# Designing a minibinder for a Bacillaceae 2Fe-2S iron-sulfur cluster-binding protein

Target sequence: MDTRRLTVGSLKERPAKPSVNVTAVEKGPTKVMKRKKPVPSIKVLQNNSVYKVIPKANQTLLDTALNQDQMLSFKCKKGTCGKCMVKVLNGMECLREPTIQEDKKLETKLNQGYRLACQAVVKGR

Starting binder: LLMLIRRIIYIAREIGDYKRERFARRLYDYAKNGSRDPIDNAVNIAMWMSEKLIEFVRRNGGHSRRGRRIIRDLRIIIRDLDIVDRELNQ

The structures and binding outcomes here are all computed predictions, with no affinity measurements behind them.

## Around the target's Met71 and Asp69

The binder's Ile45, in helix 3, rests against the target's Leu66, Met71 and Phe74, while its Asn89 grazes the target's Lys75. Does Ile45Met + Asn89His make it stickier? No, it is predicted to be less sticky. Met45 reaches only the target's Met71, His89 stays marginal, and the binder's Asn41 loses hydrogen bonds to the target's backbone. Looser packing may be responsible, and the starting design remains the current lead.

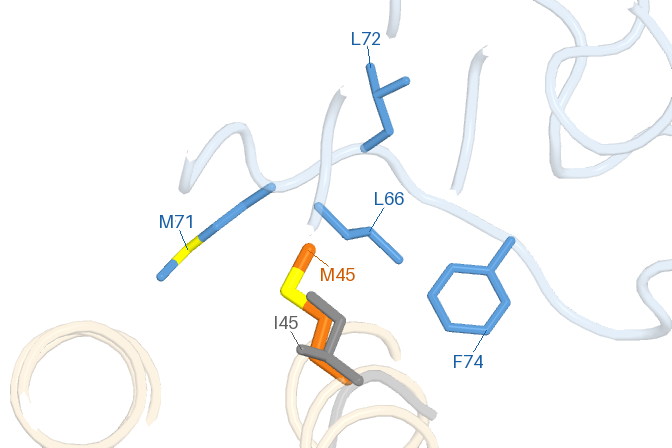
Ile45Met beside the target's Leu66, Met71 and Phe74, with the old side chain gray, the new one orange and target residues blue. The close-ups each come from a single predicted structure, whose polar contacts are dashed; a bond that most other predictions lack is treated as absent in the text.

Arg26, in binder helix 2, hydrogen-bonds to the backbone of the target's Asp69; the binder's Pro38 and Val84 make no lasting contact. Would you expect Arg26Lys + Pro38Glu + Val84Ile to keep, gain or lose binding? It is likely to gain. Lys26 forms a salt bridge with the target's Asp69, a plausible benefit, though the other mutations may contribute without touching the target. This mutant becomes the current lead.

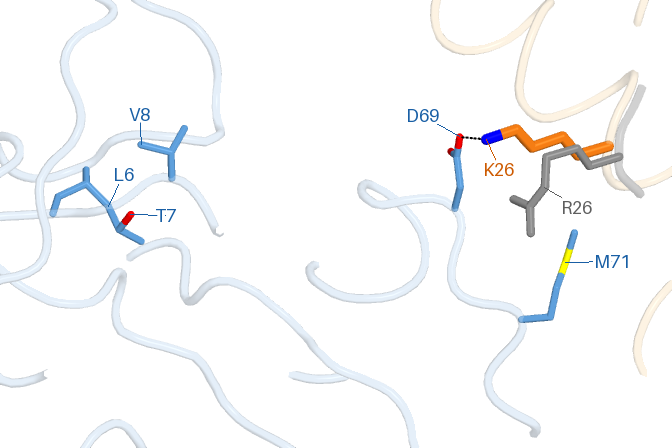
Arg26Lys near the target's Asp69 and Met71.

The binder's Lys19 hydrogen-bonds to the backbone of the target's Asn67, Glu51 pairs with the target's Lys77, and Ile45 covers the nonpolar patch. True or false: would Lys19Arg + Ile45Asn + Glu51Met cost binding? True, the predicted loss is large, and no reliable pose emerges. Putting a polar amide on that patch while removing a charge partner probably hurts.

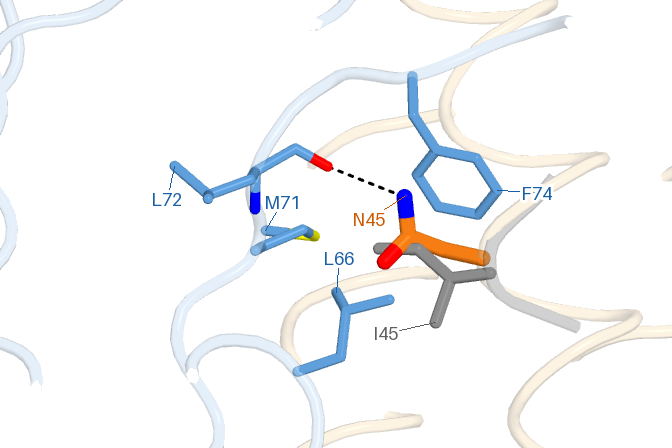
Ile45Asn with the target's Leu66, Met71 and Phe74.

## Beside the target's Phe74 and Lys75

The binder's Asn44 lies against the target's Phe74 and hydrogen-bonds to its backbone; Asn89 makes only glancing contact. Is predicted binding lower or higher after Asn44Gly + Asn89Asp? Lower. Asp89 gains a salt bridge to the target's Lys75, but Gly44 hardly meets the target's Phe74. The new charge pair apparently cannot repay the lost side chain, and glycine also tends to loosen helices.

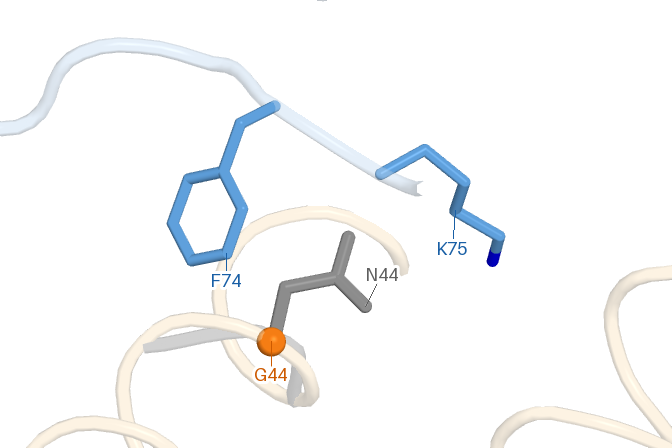
Asn44Gly near the target's Phe74 and Lys75.

The binder's Leu27 leans on the target's Met71, and Asp85, in binder helix 4, pairs with the target's Lys75. What's the verdict on Leu27Ile + Asp85Pro? Unfavorable: weaker predicted binding. Ile27 only brushes its partner, and the target's Lys75 loses its salt bridges to both Asp85 and Asp40 of the binder. Proline may also distort the helix.

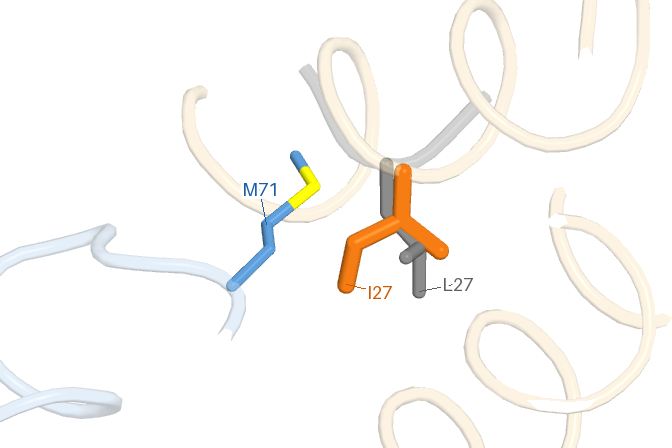
Leu27Ile beside the target's Met71.

## The nonpolar patch and the binder's periphery

The binder's Phe23 contacts the target's Leu66, Asp69 and Met71, sharing the patch with Ile45. Where does Phe23His + Ile45Met belong: stronger binder, weaker binder or no change? Much weaker, by prediction. Met45 keeps isoleucine's partners this time, but His23 trades nonpolar contacts for hydrogen bonds to the target's Asn67 and Asp69. The binder's Leu27 and Lys19 lose contacts too. The new polar bonds seem a poor substitute for covering the patch.

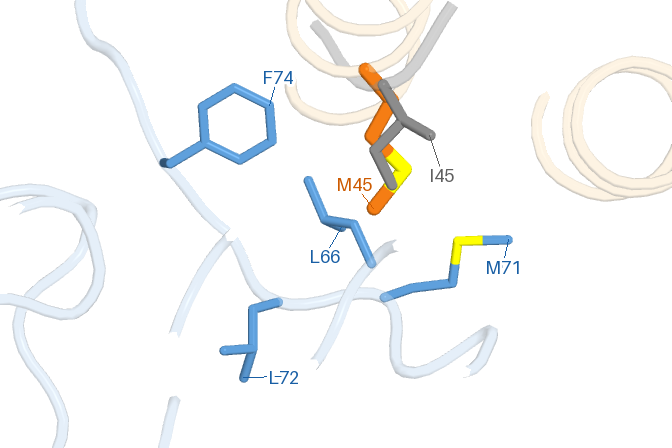
Ile45Met with the target's Leu66, Met71 and Phe74.

Neither Leu1, at the binder's tip, nor Ile83, in its helix 4, steadily touches the target. Does Leu1Pro + Ile83Lys make it stickier? Yes, stickier in the prediction, and this becomes the current lead. Both positions stay off the interface, and the binder's Arg22 even loses its salt bridge to the target's Asp69, so contacts don't explain the gain.

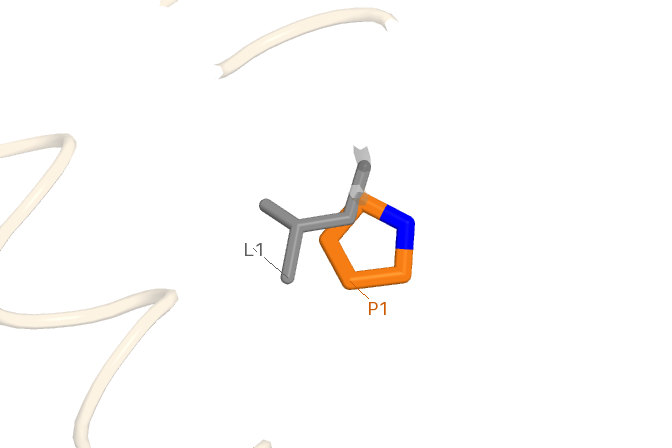
Leu1Pro, with no target residue near enough to draw.

The binder's Lys26 pairs with the target's Asp69, and Ile45 still spans the patch. Should Lys26His + Ile45Leu keep, gain or lose binding? It is likely to lose a great deal. His26, usually uncharged, gives up the salt bridge, and Leu45 misses the target's Leu66. Either loss could matter.

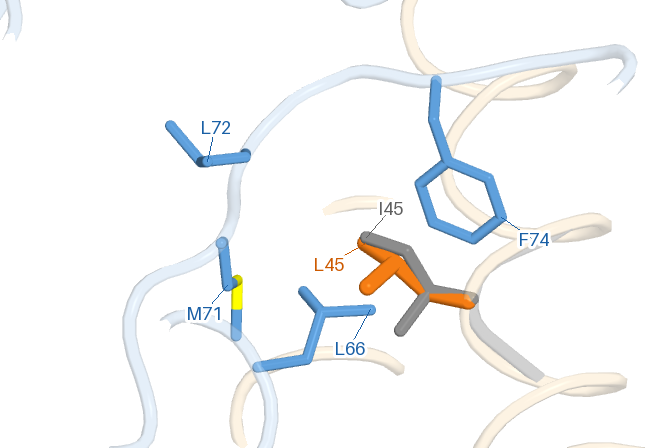
Ile45Leu near the target's Leu66, Met71 and Phe74, with the old binder laid onto the new pose.

## Along binder helix 2

The binder's Lys19 bonds to the backbone of the target's Asn67, and Tyr30 sits against the target's Met71. Is it true that Lys19Arg + Tyr30Trp would cost binding? True, modelled binding falls. Both contacts survive, and Arg19 adds a salt bridge to the target's Asp69. However, the binder's Asn44 loses its hydrogen bond to the target's Phe74 backbone, perhaps because the bulkier side chains nudge the fit.

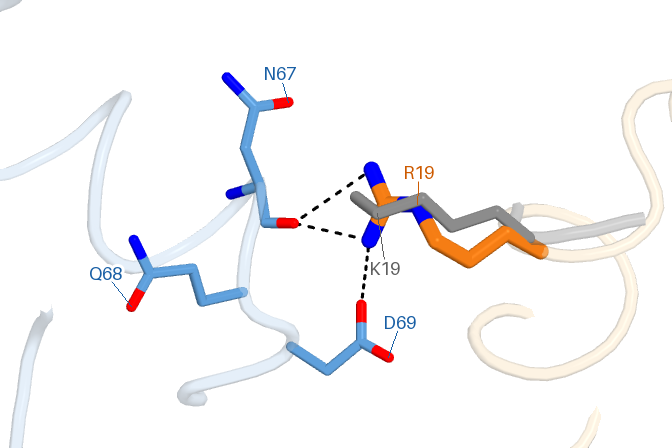
Lys19Arg beside the target's Asn67, Gln68 and Asp69.

Take the binder's Tyr30 again, on the target's Met71, together with its Met47, which has no regular contact. Is predicted binding lower or higher after Tyr30Arg + Met47Lys? Higher, making this the current lead. Arg30 still lies against the methionine, so a ring seems unnecessary. Lys47 stays clear of the target, but the binder's Glu51 regains its salt bridge to the target's Lys77, which may help.

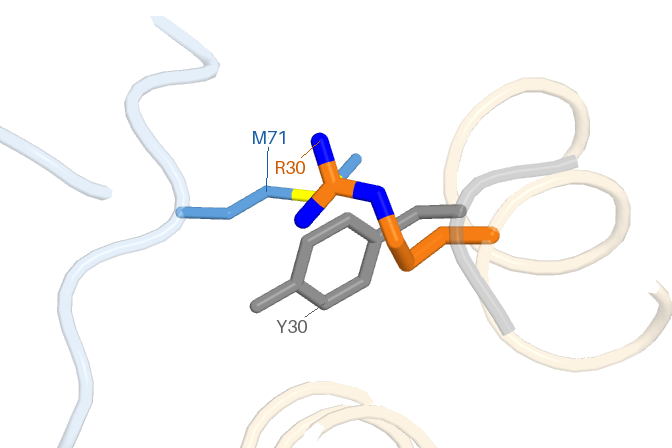
Tyr30Arg beside the target's Met71.

## Where binder helices 2 and 3 meet the target

The binder's Trp48 hydrogen-bonds to the target's Asp63 and covers its Leu66 and Asn67. Ile45 packs alongside, and Lys19 now engages the target's Asn67 and Asp69. What's the verdict on Lys19Ser + Ile45Val + Trp48Gln? Very unfavorable: far weaker predicted binding. The binder shifts, Ser19 loses contact, Val45 retains only the target's Phe74, and Gln48 bonds to the target's Lys77 instead. The smaller side chains probably cannot hold the original pose.

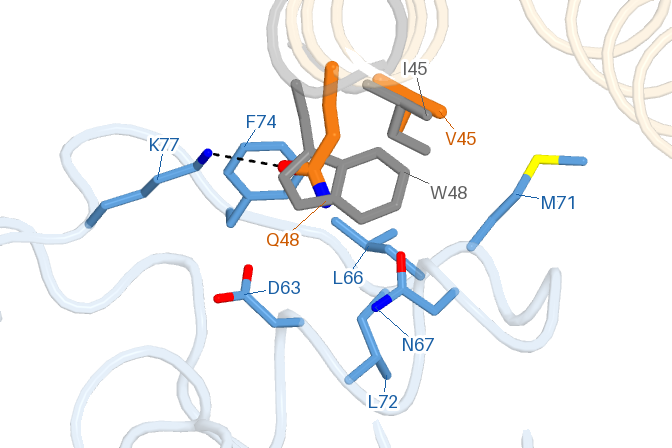
Trp48Gln and Ile45Val among the target's Asp63, Leu66, Asn67, Met71, Phe74 and Lys77.

The binder's Phe23 touches the target's Asp69 and Met71, Lys26 pairs with that aspartate, and Asn41 bonds to the target's backbone at Leu72 and Phe74. Which bin takes Phe23Tyr + Lys26Gly + Asn41Ser: stronger, weaker or unchanged? Weaker, by a wide predicted margin. Tyr23 keeps the ring's contacts, but the salt bridge disappears and Ser41 swaps the backbone bonds for one to the target's Ser73. Those polar losses are the likelier causes.

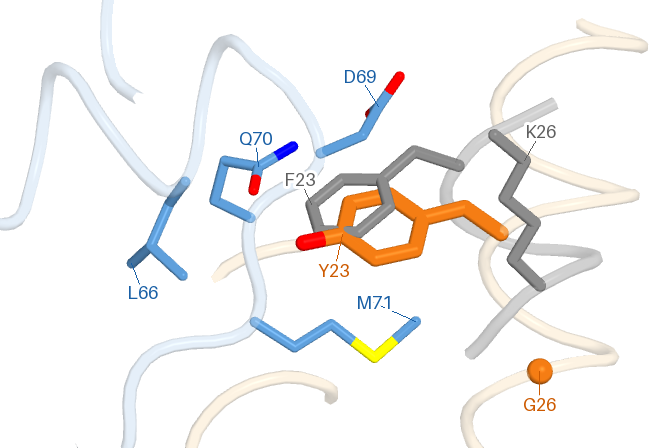
Phe23Tyr and Lys26Gly near the target's Leu66, Asp69 and Met71.

The binder's Asp40 pairs with the target's Lys75, while Trp48 spans the target's Asp63, Leu66 and Asn67. Does Asp40Asn + Trp48Ser make it stickier? No, it is predicted to be far less sticky. Neutral Asn40 forfeits the salt bridge, and Ser48 bonds to the target's Lys77 as the binder moves. Both mutants lacking the tryptophan shift, suggesting that it anchors the pose.

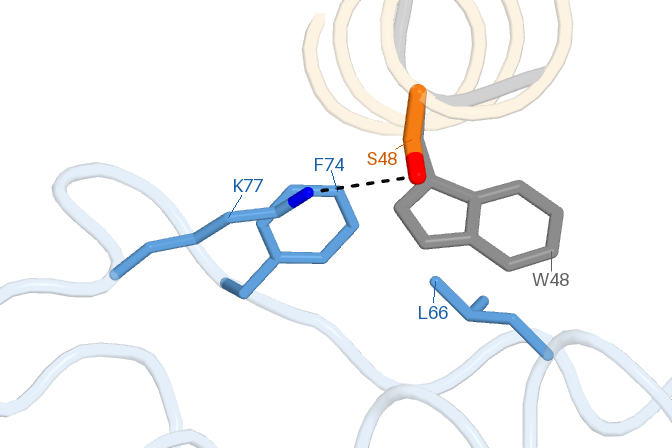
Trp48Ser near the target's Leu66, Phe74 and Lys77, with the old binder superimposed on the new pose.

The binder's Phe23 meets the target's Asp69 and Met71, and Lys52 skims the target's Asp63. Is Phe23His + Lys52Asn expected to keep, gain or lose binding? It is likely to lose. His23 again leaves the methionine, Asn52 has no steady partner, and the binder's Arg20 releases the target's Asn67. Histidine may be too polar for this site.

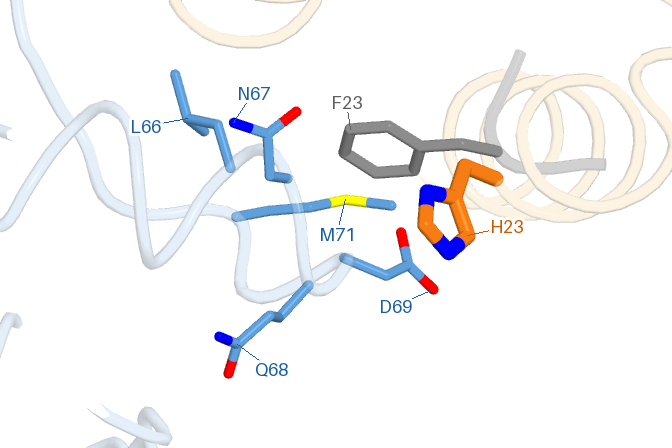
Phe23His near the target's Leu66, Asn67, Asp69 and Met71.

The binder's Arg30 and Ile45 both touch the target's Met71, with Ile45 also reaching its Leu66 and Phe74. True or false: would Arg30Phe + Ile45Leu cost binding? True, and heavily, in the prediction. Both replacements keep those partners, yet the binder's Leu27 leaves the methionine and Lys26 trades its salt bridge for a backbone hydrogen bond. Altered shape may disturb the neighbors.

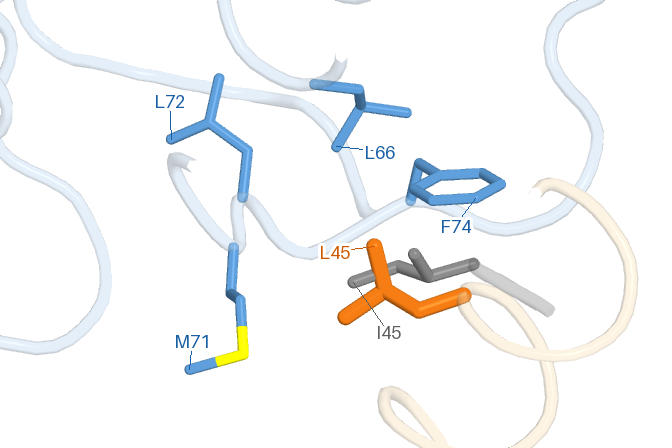
Ile45Leu with the target's Leu66, Met71 and Phe74.

The binder's Phe23 lies on the target's Asp69 and Met71, while Lys26 and Glu51 pair with the target's Asp69 and Lys77, respectively. Is predicted binding lower or higher after Phe23Val + Lys26Arg + Glu51Gln? Much lower. Arg26 preserves its salt bridge, but Val23 no longer reaches the methionine and Gln51 loses the lysine. Those two losses probably dominate.

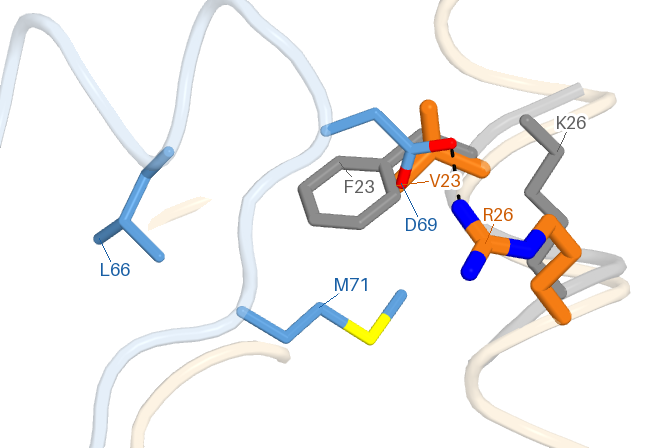
Phe23Val and Lys26Arg near the target's Leu66, Asp69 and Met71.

## What this target wants from a binder

The best design carries Leu1Pro + Arg26Lys + Tyr30Arg + Pro38Glu + Met47Lys + Ile83Lys + Val84Ile and is predicted to bind far better than the start, with a confidently modelled interface.

Final binder: PLMLIRRIIYIAREIGDYKRERFARKLYDRAKNGSRDEIDNAVNIAKWMSEKLIEFVRRNGGHSRRGRRIIRDLRIIIRDLDKIDRELNQ

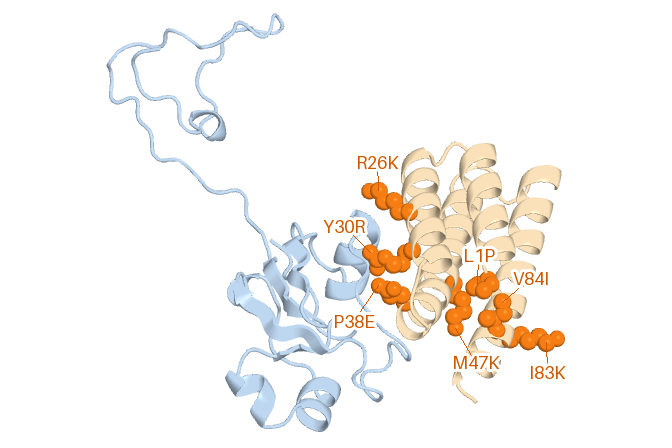
The final complex, with the target pale blue, the binder pale orange and side chains that differ from the start as orange spheres.

Every mutant combines changes, so preferences at single positions are inferences. The predictions favor nonpolar cover for the target's Leu66, Met71 and Phe74, supplied by the binder's Phe23, Leu27 and especially Ile45, whose replacement always accompanies a loss. Alongside, the binder's Trp48 offers both a broad ring and a hydrogen bond to the target's Asp63, and Arg30 suits the edge by the target's Met71.

Around this core, they favor the binder's Asn41 and Asn44 for bonding to the target's backbone, and its Lys19 and Arg20 for the target's Asn67. Charges should be complementary: binder Lys19 and Lys26 for the target's Asp69, binder Asp40 and Asp85 for the target's Lys75, and binder Glu51 for the target's Lys77.

The predictions argue against smaller or more polar core residues, neutralized salt bridges, and glycine or proline at helical contact positions. They favor preserving the core while varying its edges and the positions away from the target.